Client: A tryptophan sits among tyrosines and arginines at this site on the target, the proteinase inhibitor I42 chagasin domain-containing protein from an Acidobacteriota bacterium.

Target sequence: MTSLSPTAPSNTLAPQATGTTTPTTTVAPAPTHAVGPDVPAGLTPATRTIAGSVGPLASYPAPCYVGLYACERYRFTLQREGAVEVTLSWQGGPRAMLIQLYRAGAGLVHEDVAPRDGAPTITFRRTGLEPMEYELRVVNWEPDTTHAFTMTLTTWQ

Starting minibinder: QEFAERLERLKRLKGKKLSDEEYEEIQAFFYEIDEEGVEFSEEEKEELREVLDDFLEQRADRKDQ

Computed backbone of the complex, before any changes:
């Protein structure tokens, strides 16, 4: 009577799913734009990804920039003082789109563009934001084209 | 009316390398007219577009630094 059948099979830890967590693959060299101060500890993140497009100016009855540029608008609300990080990427050249963040019904918080010779992407983070409603505006800089975009919005509060 | 005078001032900055103060002045102008919903003639919109395009190009150039 062999009592020790190798229970080792369970030790085979087989499903190498462990390999998926090898830190070596993820941390890539990209971390380091000192993106500004980190978000205060204890706040809860929430992330939303928005895919869409901004069409030509003529397709928009209420354009941005006093009617000069087509834009899509997205609202979000902070219930408490918090932070936001936005990444916007698009099809087209780096000067095809830009982004604005407004307090709803009040003032501009942040406006940003991609570098002239950079990738068509913008990333920014703002902290210490008052608890209120905000509006992101994804702006098409080119009047006669449509640009597809993807935006990731992360809030902390 | 006041905004038309400011537009004429800003048109004179077109093509100039902007100081930080001038940069902020242009940004404040576009913020104010957008917030107030100022209406412009089609001719004035064309002029505004030229000023805004120049401003945004200079902003993109600053990002390369």
């Amino acid at each position: 009577m062999t009592s020790l059948s190798p229970t080792a099979p369970s030790n085979t830890l087989a499903p190498q799913a462990t390999g998926t967590t090898t830190p070596t693959t993820t941390v890539a060299p990209a971390p380091t734009h000192a993106v500004g101060p980190d978000v205060p500890a204890g706040l809860t993140p929430a992330t939303r990804t928005i895919a869409g497009s901004v069409g030509p100016l003529a397709s928009y009855p209420a354009p941005c920039y006093v009617g000069l540029y087509a834009c899509e608008r997205y609202r979000f609300t902070l219930q408490r003082e918090g932070a936001v990080e936005v990444t916007l990427s698009w099809q087209g050249g780096p000067r095809a789109m830009l982004i604005q963040l407004y307090r709803a019904g009040a003032g501009l918080v942040h406006e940003d563009v991609a570098p002239r010779d950079g990738a068509p992407t913008i990333t920014f983070r703002r902290t210490g934001l008052e608890p209120m409603e905000y509006e992101l505006r994804v702006v098409n800089w080119e009047p006669d084209t449509t640009h597809a975009f993807t935006m990731t919005l992360t809030t902390w509060q | 009316q006041e905004f038309a005078e400011r537009l004429e001032r800003l048109k004179r900055l077109k093509g100039k390398k902007l100081s930080d103060e001038e940069y902020e002045e242009i940004q404040a102008f576009f913020y104010e007219i957008d917030e107030e919903g100022v209406e412009f003639s089609e001719e004035e919109k064309e002029e505004l577009r030229e000023v805004l395009d120049d401003f945004l190009e200079q902003r993109a150039d600053r990002k390369d630094q």

How should I read the outcomes?

Consultant: Every structure and binding verdict here is computed, not measured. Each design makes changes to the running best binder and is compared with it.

Client: So if I introduce K45N+K63A, does predicted binding go down?

Consultant: Yes, it drops. Position 45 still touches target L68, but alanine at 63 loses the salt bridge to target D112 and the packing on V113, a plausible cost.

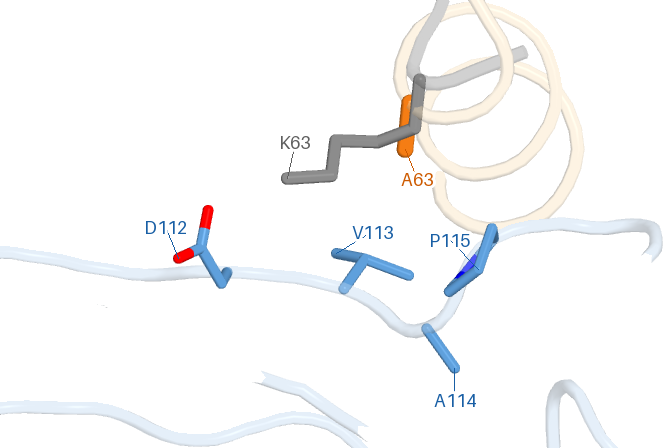
K63A near target D112, V113 and P115, with the old side chain gray, the new orange and target residues blue. Each close-up shows one of several predicted models, with close polar atoms joined by dashes; the text follows the consensus of the predictions, so the two can differ.

Client: Would K45V+E57D+K63V bind more weakly or more strongly?

Consultant: More weakly, the model suggests. It cannot place this binder reliably, but shortening E57 and replacing K63 could undo their salt bridges to target R95 and D112.

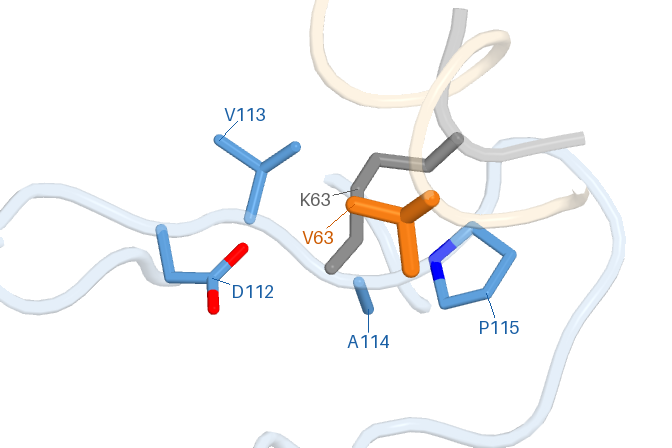
K63V near target D112, V113 and P115.

Client: Say whether R59D+A60P hurts or helps predicted binding.

Consultant: It hurts badly, and the pose is uncertain. Proline probably distorts the third helix where A60 makes a backbone hydrogen bond with target R116, while aspartate brings negative charge toward target E111.

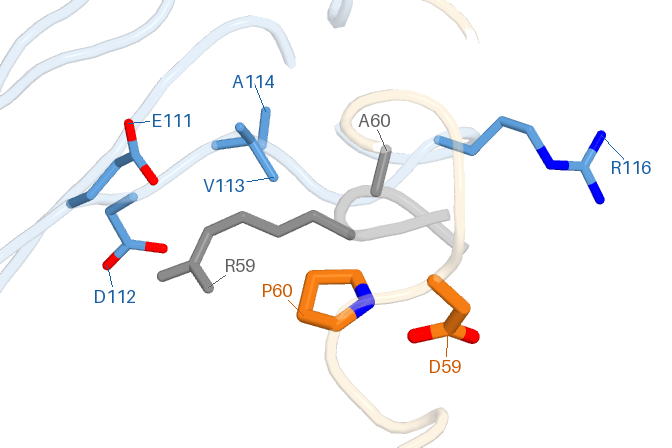
R59D+A60P laid onto the earlier pose, near target E111, V113 and R116.

Client: Does Y31F+K45A+L52T reduce predicted affinity?

Consultant: Yes, it reduces it. Without its hydroxyl, binder residue 31 loses hydrogen bonds to the backbone of target A106 and G107, along with packing on Y102 and L108. A45 leaves target L68, and T52 gains a hydrogen bond to target Y69. Their separate effects are unknown.

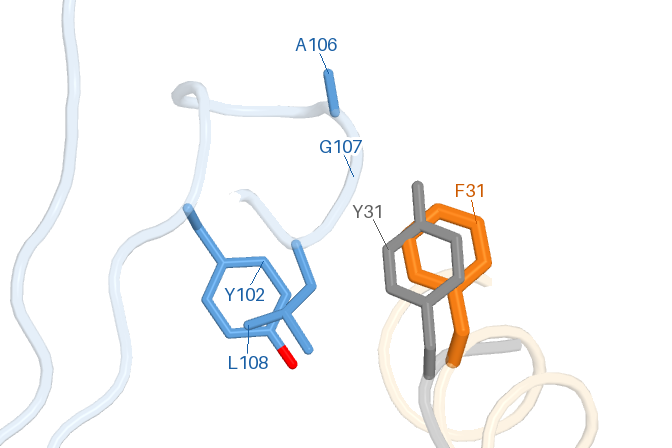
Y31F near target Y102, A106, G107 and L108.

Client: Is D34Y+D53T+D64F predicted to improve on the running best?

Consultant: No, a step backward, with no dependable pose. All three aspartates make hydrogen bonds: D34 to target V66 and Y102, D53 to Y69, and D64 to R116 and D117. The replacements may not reproduce them.

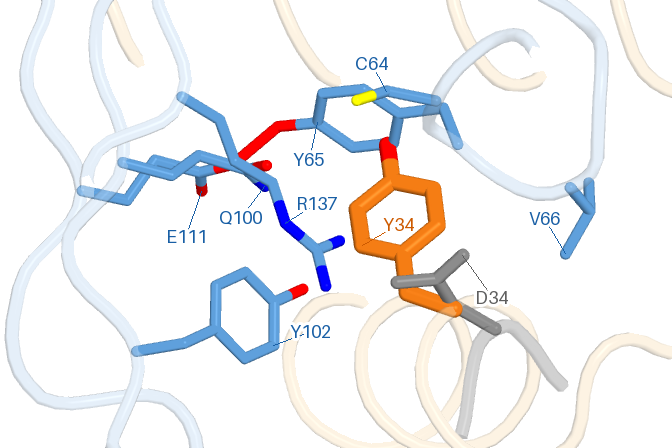
D34Y laid onto the earlier pose, near target V66, Y102 and R137.

Client: If I introduce K45L+L56M, does predicted binding go down?

Consultant: Yes, it falls. L45 keeps target L68, while M56 stays against target L98 and W141 but trades Y69 for Y65. Such modest shifts don't clearly explain the loss.

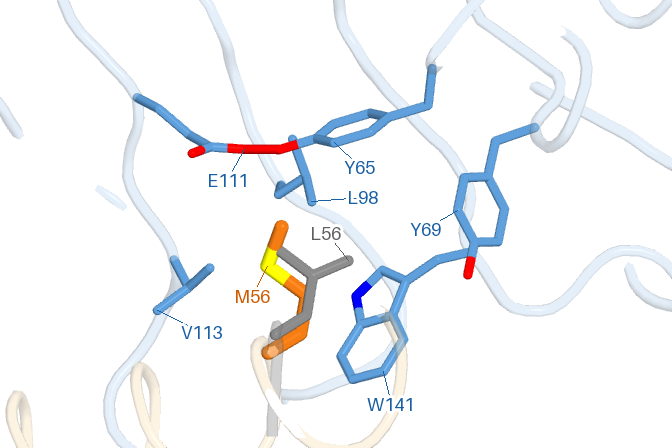
L56M near target Y65, Y69, L98 and W141.

Client: Would A60Q+D64R bind more weakly or more strongly?

Consultant: More strongly, by prediction, so it becomes the running best. Where alanine reaches only target R116, glutamine hydrogen-bonds to the backbone of P94 and A114 and also lies against R95, V113 and W141. R64 gives up the aspartate's hydrogen bonds but removes a like charge beside target D117. Either change could contribute.

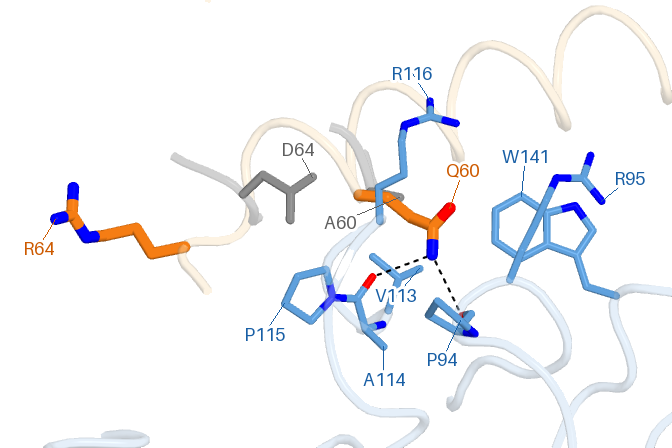
A60Q+D64R near target P94, A114, R116 and W141.

Client: Does Y31F+D61Q help or hurt predicted binding?

Consultant: It hurts greatly, and the binder's placement is unclear. Y31, here resting on target L108, again loses its hydroxyl, and neutral glutamine cannot keep D61's salt bridge to target R116.

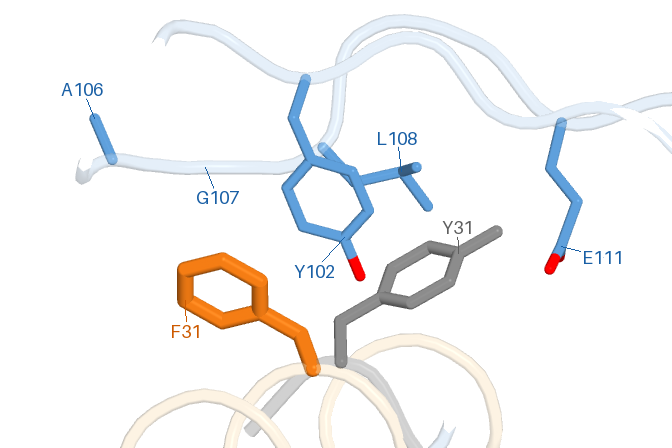
Y31F near target Y102, L108 and E111.

Client: Does L52F+D53W reduce predicted affinity?

Consultant: Yes, sharply. Position 52 leaves target Y65 and Y69 for W141. W53 lies against target R95 and W141, but forfeits the aspartate's salt bridge to R95 and hydrogen bonds to Y69 and W141. Packing seems a poor substitute for those polar links.

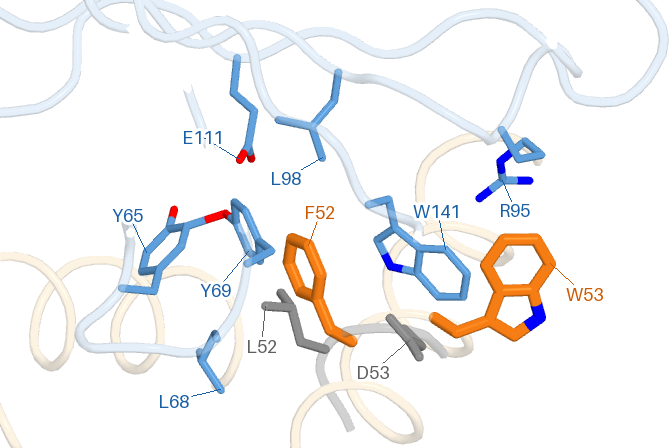
L52F+D53W near target Y65, Y69, R95 and W141.

Client: Is L48K+R49M+Q60T a predicted improvement?

Consultant: No, a large step backward, without a trustworthy pose. Methionine cannot copy R49's hydrogen bond to the backbone of target L68, threonine is probably too short to bridge target P94 and A114, and K48 puts charge near hydrophobic L68.

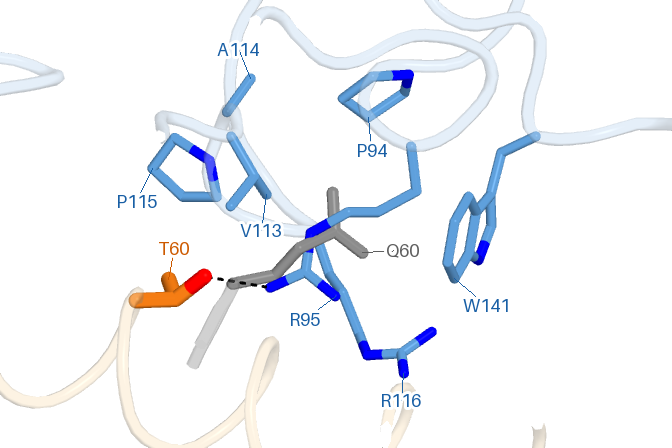
Q60T near target P94, A114 and W141.

Client: If I introduce L48F+L56I, does predicted binding go down?

Consultant: Yes, it drops. Position 48 still only grazes target L68. I56 exchanges target Y69 for E111, and binder Q60 loses contact with target W141. Branching near the backbone may fit this spot less well.

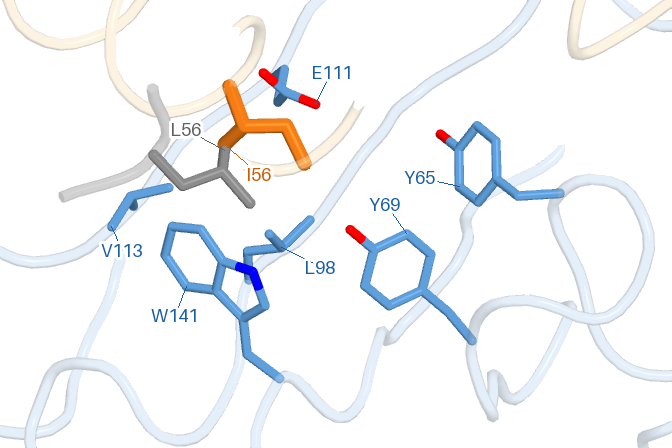
L56I near target Y69, L98, E111 and W141.

Client: Would L48Y+R59Q+K63M bind more weakly or more strongly?

Consultant: More weakly, the model says. Y48 gains packing on target L68, but two salt bridges go with the charges: 59 to target E111 and 63 to D112. Binder R49 also slips off target Y69 and P143.

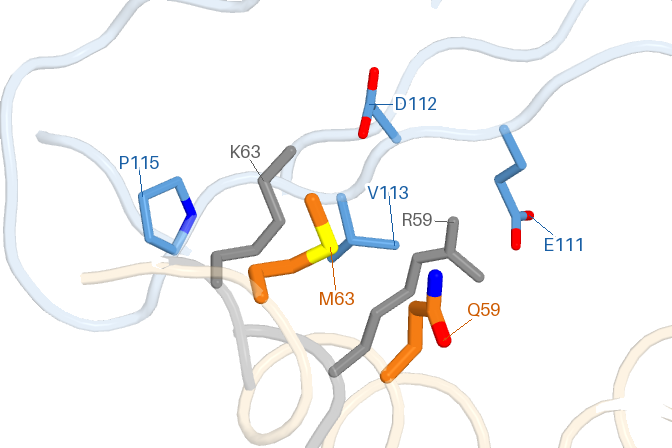
R59Q+K63M near target E111, D112, V113 and P115.

Client: Say whether L52W+R59E hurts or helps predicted binding.

Consultant: Neither. W52 keeps target Y65 and Y69 and adds E111, while E59 replaces a salt bridge to E111 with a like charge. The effects may cancel, or that bridge may matter little.

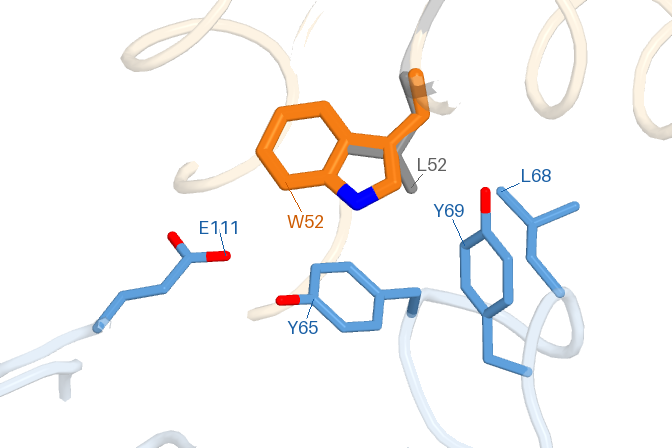
L52W near target Y65, Y69 and E111.

Client: Does D34Y+E57K+K63A reduce predicted affinity?

Consultant: Yes, it lowers it. Y34 rests on target V66, Y102 and L108, but loses the hydrogen bonds and the salt bridge to R137. K57 faces target R95 with like charge, and A63 loses target D112. Breaking three charge pairs plausibly outweighs the packing.

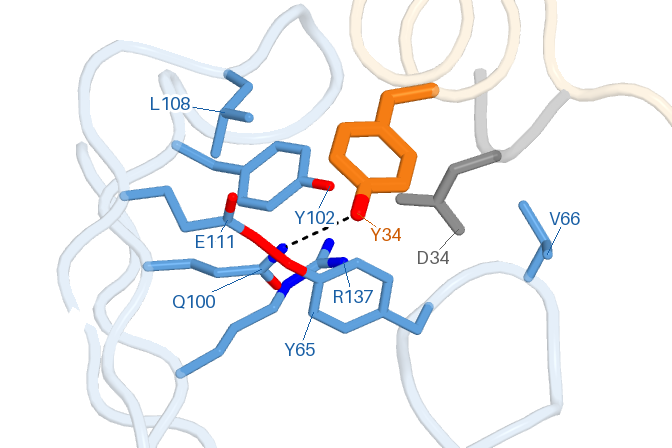
D34Y near target V66, Y102, L108 and R137.

Client: Is L48W+R59K predicted to be an improvement?

Consultant: No, roughly equal. Lysine preserves the salt bridge to target E111 and the contact with V113, and even tryptophan at 48 only brushes target L68.

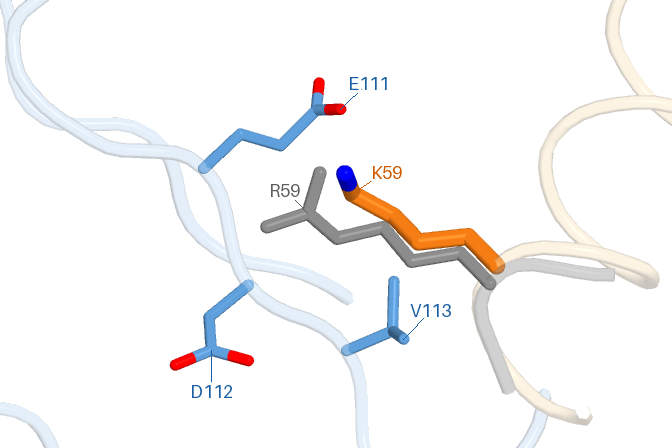
R59K near target E111, D112 and V113.

Client: If I introduce F30L+L52T+R64N, does predicted binding go down?

Consultant: No, it goes up, and all three carry forward. L30 settles on target V66, where F30 has no consistent contact, and T52 keeps target Y65 and Y69. Whereas R64 merely skims target P115, N64 hydrogen-bonds to R116 and D117, much like the original aspartate without its repulsion. No single change is isolated.

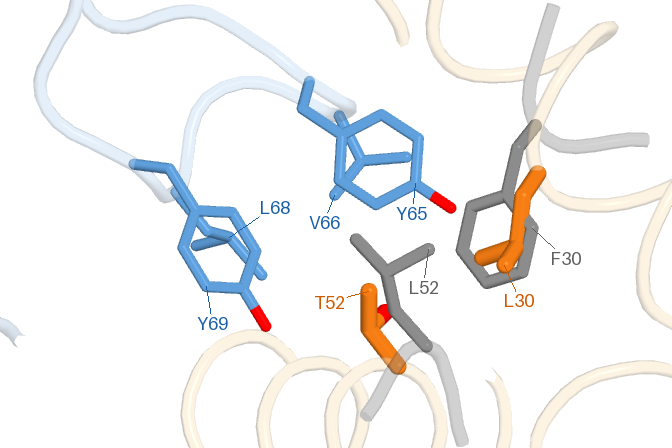
F30L+L52T near target Y65, V66 and Y69.

Client: Would D53F+Q60Y bind more weakly or more strongly?

Consultant: Far more weakly, by prediction. Phenylalanine cannot make D53's hydrogen bonds to target Y69 and W141. Y60 bonds to the backbone of target R95 and M97 instead of P94 and A114, and leaves W141. Again a large ring at 53 accompanies a steep loss.

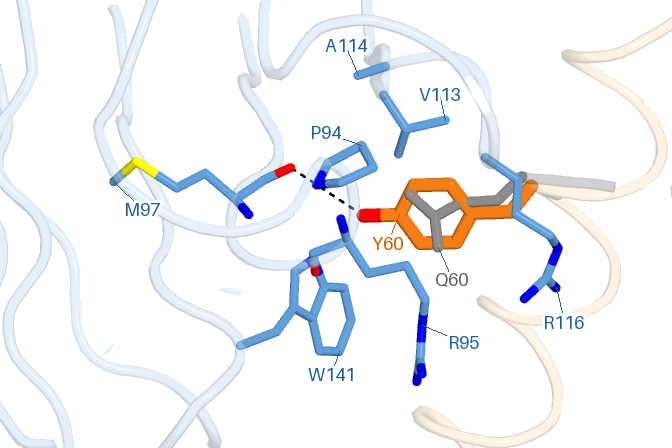
Q60Y near target P94, R95, M97 and A114.

Client: Does D34E+F55Y help or hurt predicted binding?

Consultant: Neither, so it isn't kept. E34 retains target Y102 and regains the salt bridge to R137, absent in the running best, but loses the hydrogen bond to V66. Y55 stays marginal, grazing target Y65 and E111.

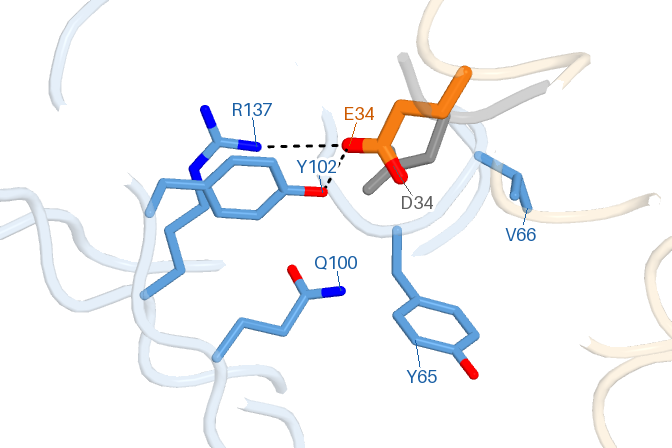
D34E near target V66, Y102 and R137.

Client: Does D34E+F40Y reduce predicted affinity?

Consultant: No, it raises it greatly, and both are kept. In the binder's loop, F40 has no lasting contact, whereas Y40 hydrogen-bonds to the backbone of target V66 and rests on L68. E34 trades target Y102 for the backbone of Y65 and V66, and pairs with R137. Since D34E+F55Y holds level, the new hydroxyl at 40 probably matters, perhaps together with E34.

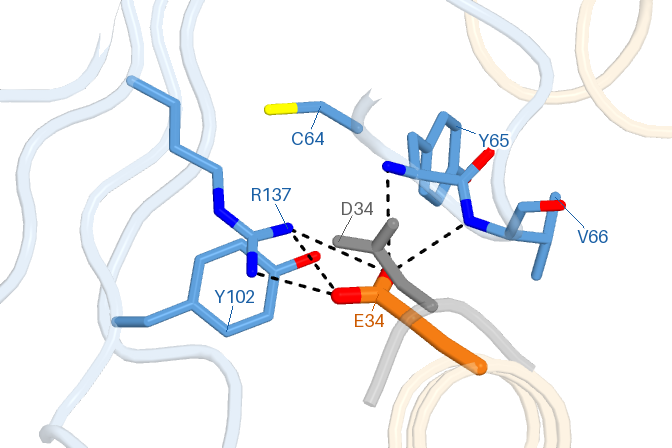
D34E near target Y65, V66 and R137, with the old binder laid onto the new pose.

Client: Which design is best overall?

Consultant: That last one, with a confidently modelled interface and far better predicted binding than the start. It carries F30L+D34E+F40Y+L52T+A60Q+D64N.

Final sequence: QEFAERLERLKRLKGKKLSDEEYEEIQAFLYEIEEEGVEYSEEEKEELREVTDDFLEQRQDRKNQ

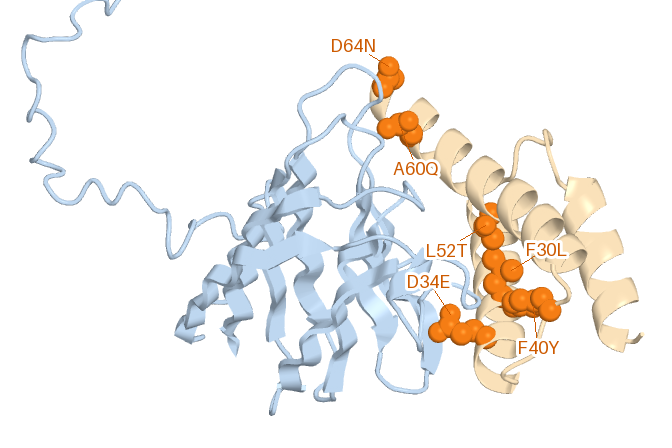
The final complex, target pale blue and binder pale orange, with side chains that differ from the start as orange spheres.

Client: What does this target want from a binder?

Consultant: The predictions favor polar side chains that reach its loop backbone: binder E34 and Y40 at target Y65 and V66, R49 at L68, Q60 at P94 and A114, and N64 at R116. Binder Y31 does likewise at the strand residue A106. Packing comes from leucine at 30 on target V66, threonine at 52 on Y65 and Y69, and leucine at 56 against L98 and W141.

They also favor binder D53 bonding to target Y69 and W141, acids at 57 and 61 facing R95 and R116, and lysine at 63 facing D112. Binder positions 48 and 59 allow some variety. Although changes come in groups and blame is uncertain, the predictions argue against rings at 53, proline at 60, tyrosine at 34, removing Y31's hydroxyl and stripping the charge from 63.